# A nanobody against a DUF2147 protein, edit by edit

Let's begin with the surface the nanobody covered on its target, a DUF2147 domain-containing protein from Acidithiobacillus: a stretch of strands and loops mixing hydrophobic, polar and charged side chains. Every structure and change in binding you'll hear about was computed, and none was measured.

The target: MCYRLALAILVVLGAALRSQPVWARDESICGVWATSHGEAYIRIYRVDGLFDGISLPSAEASVAAARAHHQPVILSGFAASPDHPGLYRYGRIFDPRNGQHFQGRLTLESEDRLKVYGYLGFSWLGGSTHWRRVATRSCSLSADAATAGKEHVP

The starting nanobody, our first lead: QVQLVESGGGSVQAGGSLRLSCAASGNTSSVKVFGWFRQAPGKEREGVAALRPSTGRAYYADSVKGRFTVSLDNAKNTVYLQMNSLKPEDTALYYCAAIDYDSESEDPLYPMDAYWGQGTQVTVSA

This is the structural model for those sequences.
Amino acid sequence: MCYRLALAILVVLGAALRSQPVWARDESICGVWATSHGEAYIRIYRVDGLFDGISLPSAEASVAAARAHHQPVILSGFAASPDHPGLYRYGRIFDPRNGQHFQGRLTLESEDRLKVYGYLGFSWLGGSTHWRRVATRSCSLSADAATAGKEHVP
Amino acid sequence: QVQLVESGGGSVQAGGSLRLSCAASGNTSSVKVFGWFRQAPGKEREGVAALRPSTGRAYYADSVKGRFTVSLDNAKNTVYLQMNSLKPEDTALYYCAAIDYDSESEDPLYPMDAYWGQGTQVTVSA
Repeated sequence: MCYRLALAILVVLGAALRSQPVWARDESICGVWATSHGEAYIRIYRVDGLFDGISLPSAEASVAAARAHHQPVILSGFAASPDHPGLYRYGRIFDPRNGQHFQGRLTLESEDRLKVYGYLGFSWLGGSTHWRRVATRSCSLSADAATAGKEHVP
Repeated sequence: QVQLVESGGGSVQAGGSLRLSCAASGNTSSVKVFGWFRQAPGKEREGVAALRPSTGRAYYADSVKGRFTVSLDNAKNTVYLQMNSLKPEDTALYYCAAIDYDSESEDPLYPMDAYWGQGTQVTVSA
């Protein structure tokens, strides 16, 4: 009786100790992403507890350089979903080609694959595209240059 | 490309009816969804109704279910919104949209394309 209770307690403690917080995973959305055909680079970063993404003039460019070149903010205001790791909701997607704004949802499907889902009015009325990670960077812009080269060593 | 022209807006008293029309022209065969949207002053644009031409299936916001009906006349390339039992809350600028997206096609640069009309005003007085 006591031996069985001790085993149950150890199993429960072992499971709790093995749980990882969502924010400790390598699946963070922050970094540099290439669009599906490599036509643009989007730097995703955190601002005021939410996630934004700005177009970069090159994969290695800083956000400061992008701002100086008047690059558009493509993603804005995405909130992480604590109960759904890798899901980011309630943001907006901007298409600079025609000025269209979409309601957005981002899904980190793997370390290097991001599903970008845009919709209008109804959450089912939308379409998706996929971006590929080209660099992992801190969610903080102050660390931007420190991590730029390490994720791309073949 | 698709061009859209809305008509049929106006002023009515609460409980009244209006029918909006949206005449579509250009490459209408590429349209996957026709939608009606509305924007009241100081508010964001919201979806009202949508219709898939391929299936004829219609969809509605909860606030308008049972009162509004969307339909398509394929021969005229015209989408209609029949609005019955109108309420002051329905007062808004109403837009028609043509939406060209395909989740089964190649990955596009952006999630979808939308074409918008100029809008038609609906005003419902108490």

Numbering runs sequentially along each chain, not by an antibody scheme.

## 1. Y110K

With Y110K, in CDR3, the binder was predicted to bind less avidly. Its tyrosine had rested against the target's Asp95, Pro96 and Arg97; with lysine, no reliable pose emerged. Perhaps a positive charge was unwelcome near that arginine.

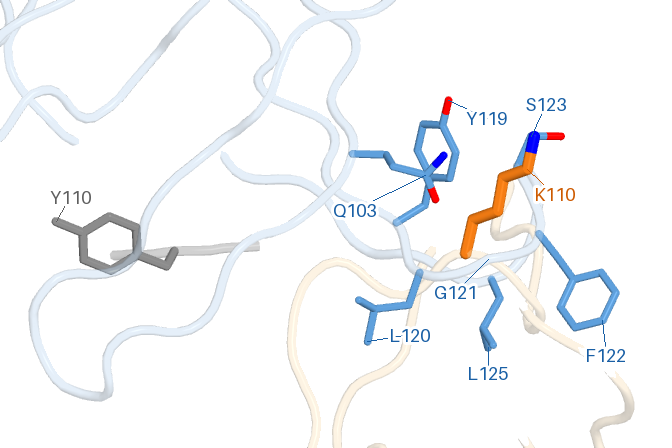
Y110K laid onto the earlier pose near target Tyr119, Leu120 and Phe122, with the old side chain gray, the new orange and the target blue. In every panel, a dashed line is a polar contact in that particular model; only those that persist from model to model count as bonds in the text.

## 2. Y59M

For Y59M, in CDR2, the affinity forecast was no departure from the current lead. Methionine leaned on the target's Trp124, as tyrosine had, so that contact apparently needed no ring from the binder.

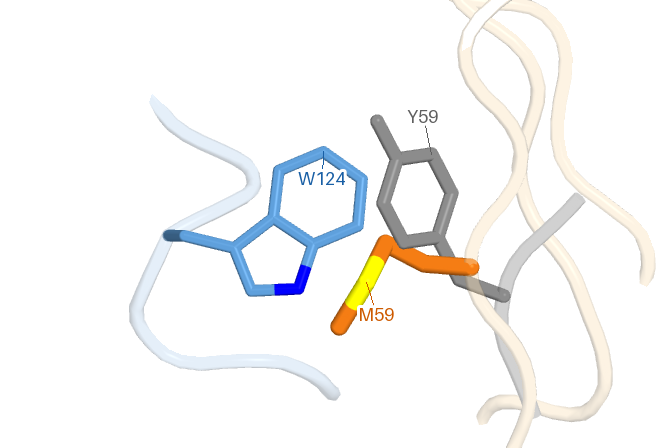
Y59M beside target Trp124.

## 3. Y59Q

Y59Q was expected to leave complex formation unaffected too. Even polar glutamine reached the target's Trp124, suggesting a tolerant position. We still had the starting design as our lead.

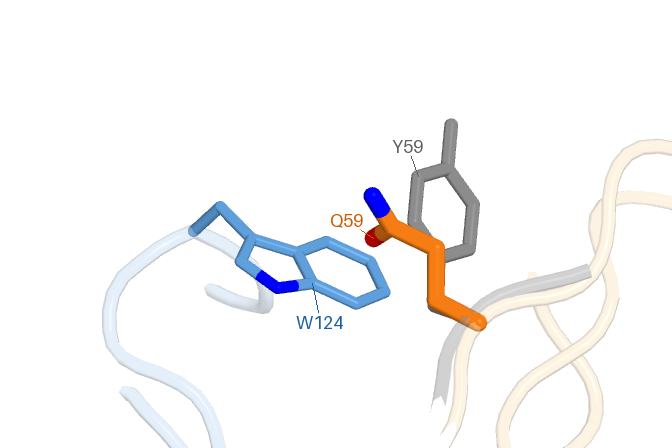
Y59Q beside target Trp124.

## 4. I99E, D107T and Y110A

With I99E, D107T and Y110A together in CDR3, predicted affinity decreased. The pose became uncertain, so we can't apportion blame. The binder's Ile99 had touched target Leu120 and Leu125, poor company for a glutamate, and its Asp107 had hydrogen-bonded to target Ser36 and His130. Alanine also removed the ring at 110.

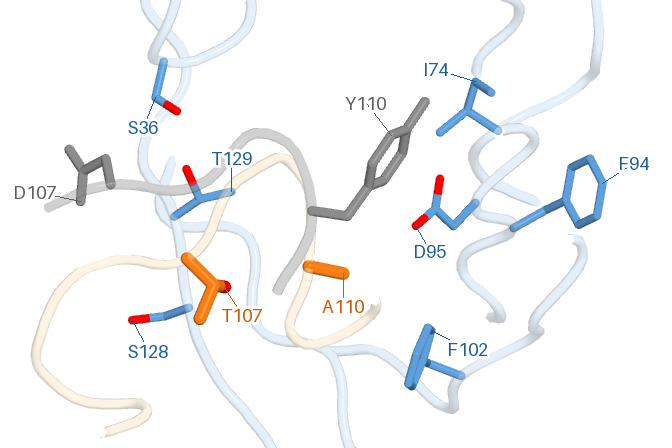
Y110A and D107T with target Ser36, Asp95, Phe102 and Thr129.

## 5. V33F

Given V33F, in CDR1, predicted binding dropped. Valine had sat against the target's Leu125, and the mutant found no convincing pose. Phenylalanine is also hydrophobic, so I suspect its size.

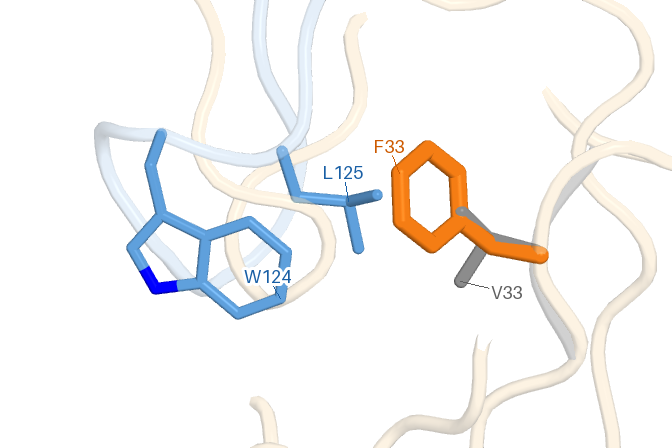
V33F laid onto the earlier pose, beside target Trp124 and Leu125.

## 6. Y101D, L109E, Y110G and P111A

Relative to the current lead, Y101D, L109E, Y110G and P111A weakened the modelled association. The original CDR3 residues had touched the target at Leu125, Thr35, Pro96 and Ile93, respectively, among other places. Adding acids while trimming side chains plausibly cost hydrophobic contact, but without a dependable pose that remains a guess.

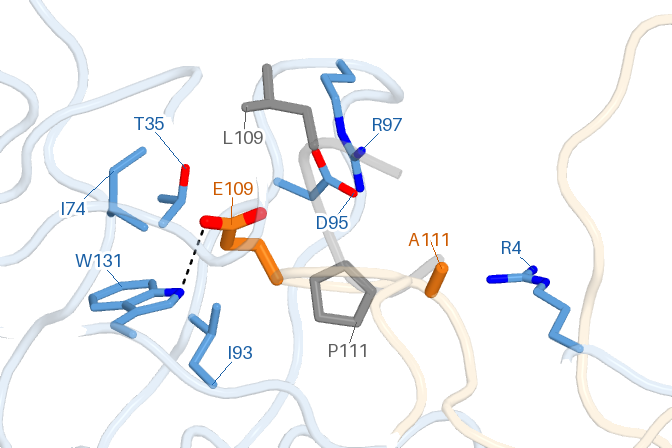
P111A and L109E with target Thr35, Ile74, Ile93 and Arg97.

## 7. P108T, L109M and A114V

With P108T, L109M and A114V, all in CDR3, the binder was predicted to bind more avidly. Its Thr108 kept a backbone hydrogen bond to target Thr129 but lost the one to Ser36. Methionine retained target Thr35 and added Ala40. Where alanine had only grazed the target's Gln100 and Leu120, valine settled against both, and Phe102 besides. Fuller packing may explain the gain, though no edit was tested alone. All three went forward.

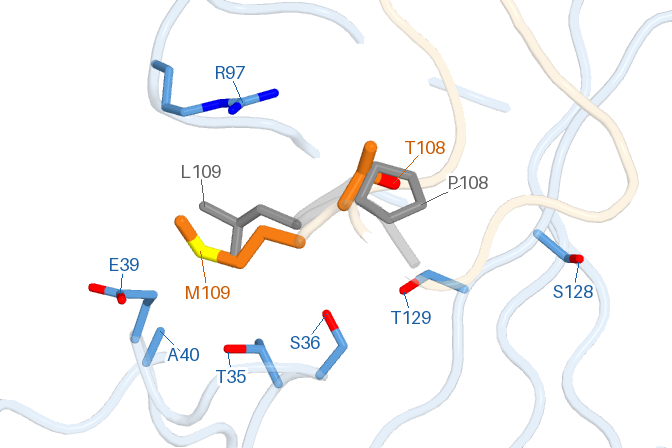
L109M and P108T with target Thr35, Ser36, Ala40 and Thr129.

## 8. Y101F

For Y101F, the forecast showed essentially no change from the current lead. This CDR3 ring still met the target's Leu125 and Gly126, so its hydroxyl seemed dispensable at this stage. Tyrosine stayed.

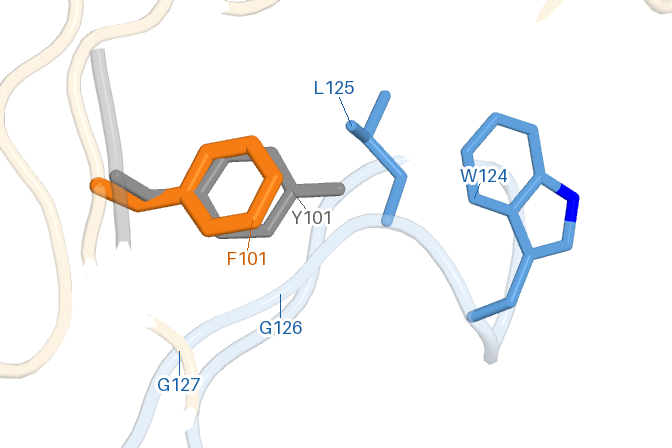
Y101F beside target Leu125 and Gly126.

## 9. Y110L

Y110L was predicted to favor complex formation, and by a large margin. Tyrosine had lain along the target's Asp95, Pro96 and Arg97. Leucine instead nestled among target Ile93, Phe102, Val116 and Gly118, with a backbone hydrogen bond to Arg97. I'd infer that a compact, branched hydrophobe could fill this patch in a way that neither tyrosine nor charged lysine could. This mutant became the current lead.

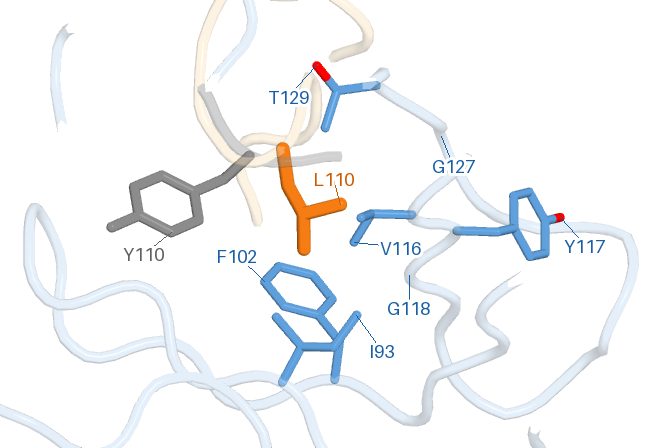
Y110L among target Ile93, Phe102, Val116 and Gly118.

## 10. D107G

With D107G, predicted affinity increased. The CDR3 backbone here exchanged a hydrogen bond to target Ser36 for one to Arg97. The binder's Met109 gained a backbone bond to target Asp95, while its Leu110 lost the bond to Arg97. Glycine may have let the loop resettle, or removed a charge near target Glu39. The edit was kept.

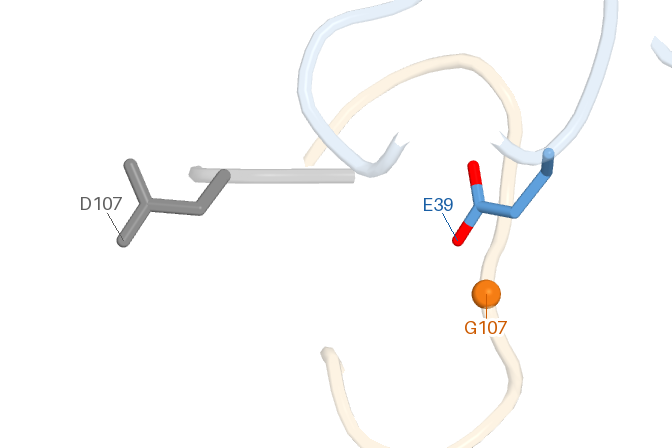
D107G near target Glu39, with the old binder laid onto the new pose.

## 11. R57K, M109Q, P111G and M112L

Given R57K in CDR2 and M109Q, P111G and M112L in CDR3, predicted binding stayed level. Neither residue at binder position 57 held a lasting contact. Glutamine traded methionine's hold on target Ile74, Asp95 and Pro96 for Arg97, and glycine gave up target Gly127 and Ser128. Leu112 preserved contact with target Phe102 and Gly126. New contacts, including binder Leu110 against target Gly127, may have offset the losses. The current lead stood.

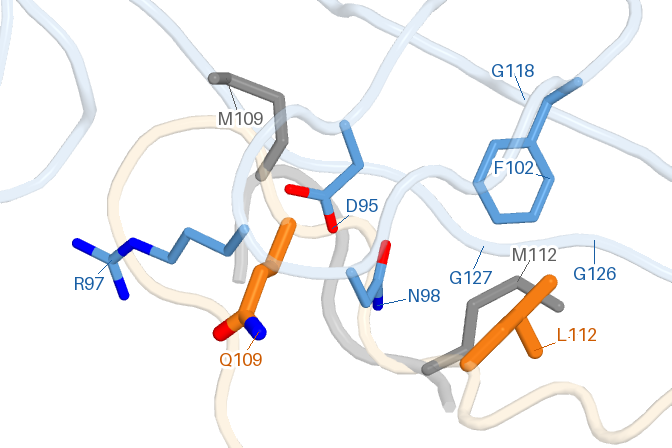
M109Q and M112L with target Asp95, Arg97, Phe102 and Gly126.

## 12. G107R, T108E and V114S

Relative to the current lead, G107R, T108E and V114S greatly weakened the modelled association. Arginine lost glycine's backbone bond to target Arg97, and the binder's Met109 lost its bond to Asp95. Glutamate touched target Arg97 but also like-charged Glu39. Serine hydrogen-bonded to target Gln100, yet abandoned Phe102 and Leu120. Any of these could have contributed.

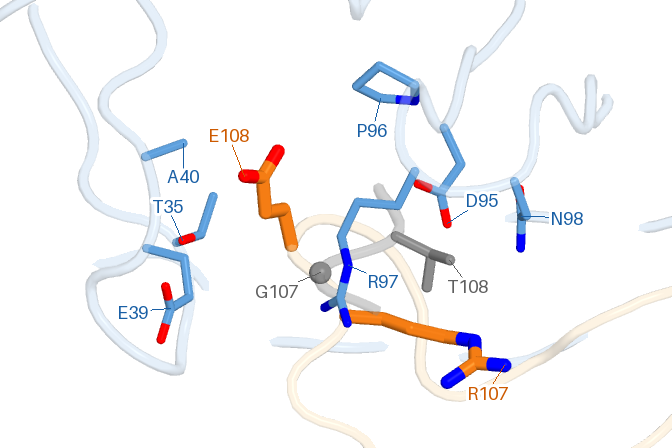
T108E and G107R near target Glu39, Asp95 and Arg97, with the old binder laid onto the new pose.

## 13. R52F, Y101I and V114T

With R52F, Y101I and V114T, the binder was expected to bind less avidly. In CDR2, phenylalanine met target Trp124, as arginine had. Isoleucine touched target Leu125 but forfeited a hydrogen bond that tyrosine by now made to the backbone of Gly126. Threonine kept target Leu120 and gained a backbone bond to Gln100, but lost Phe102. Notice that both polar replacements at 114 lost that ring, although neither was tried alone.

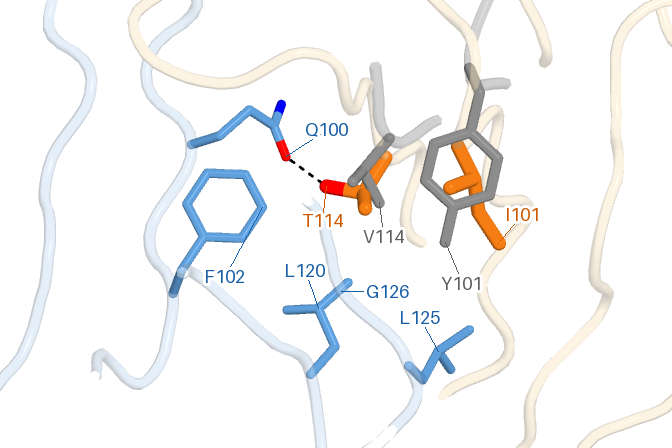
V114T and Y101I with target Gln100, Phe102, Leu120, Leu125 and Gly126.

## 14. R52I, E106P, P111G and D113N

For R52I, E106P, P111G and D113N, the forecast was an improvement over the current lead. The new residues hardly touched the target: Ile52 brushed its Trp124, Pro106 brushed its Arg97, and Gly111 and Asn113 made no persistent contact. However, binder Leu110 took over target Gly127 and Ser128 from the departed proline, and binder Met112 gained Leu120, while Gly107 lost its bond to target Arg97. The benefit may have been indirect, through the shape of CDR3; the contacts don't settle it. All four went forward.

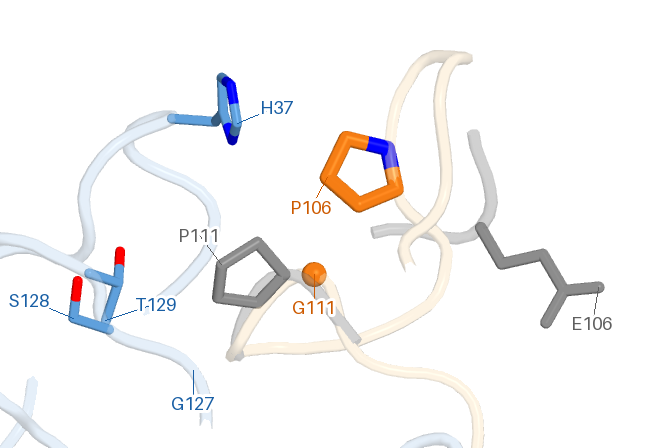
P111G and E106P with target His37, Gly127, Ser128 and Thr129.

## 15. A50M

A50M, in CDR2, was predicted to disfavor complex formation. Alanine had fitted against the target's Phe122 and Trp124. Methionine kept Phe122 but swapped Trp124 for Leu125. Binder Ile99 gained target Leu120 and Leu125, while binder Met112 lost Leu120. The longer side chain may have disturbed a snug fit, and it was not kept.

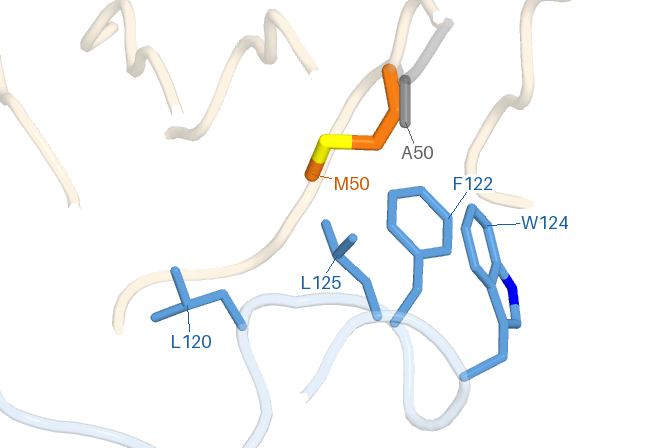
A50M among target Leu120, Phe122, Trp124 and Leu125.

## What this target wants

The best design was mutant 14, predicted to bind far better than the start, with a confidently modelled interface. It carried R52I, E106P, D107G, P108T, L109M, Y110L, P111G, D113N and A114V.

Its sequence: QVQLVESGGGSVQAGGSLRLSCAASGNTSSVKVFGWFRQAPGKEREGVAALIPSTGRAYYADSVKGRFTVSLDNAKNTVYLQMNSLKPEDTALYYCAAIDYDSESPGTMLGMNVYWGQGTQVTVSA

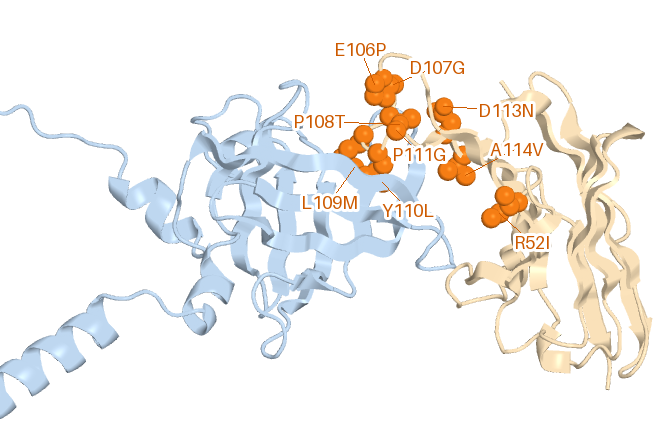
The final complex, with the target pale blue, the binder pale orange and side chains that differ from the start as orange spheres.

So what did the predictions favor? Above all, hydrophobic CDR3 side chains around the target's Phe102: leucine at 110, the clearest single gain, alongside Met112 and Val114, which also covered target Leu120. They favored glycine at binder position 107, next to a loop segment where Met109 held target Ile74 and Asp95. An aromatic ring served at binder position 101 beside target Gly126, as did small residues at 33 and 50 against the target's Phe122, Trp124 and Leu125. Binder position 59 was forgiving. The framework contributed too, with Phe37 on target Leu120, Glu44 salt-bridged to target Arg92 and Trp116 hydrogen-bonded to target Gln100.

The predictions argued against bulk at binder positions 33 and 50 and lysine at 110. More tentatively, since those edits came in groups, they disfavored polar residues at 114 and acids at 99 and 101, where the binder faced the target's leucines.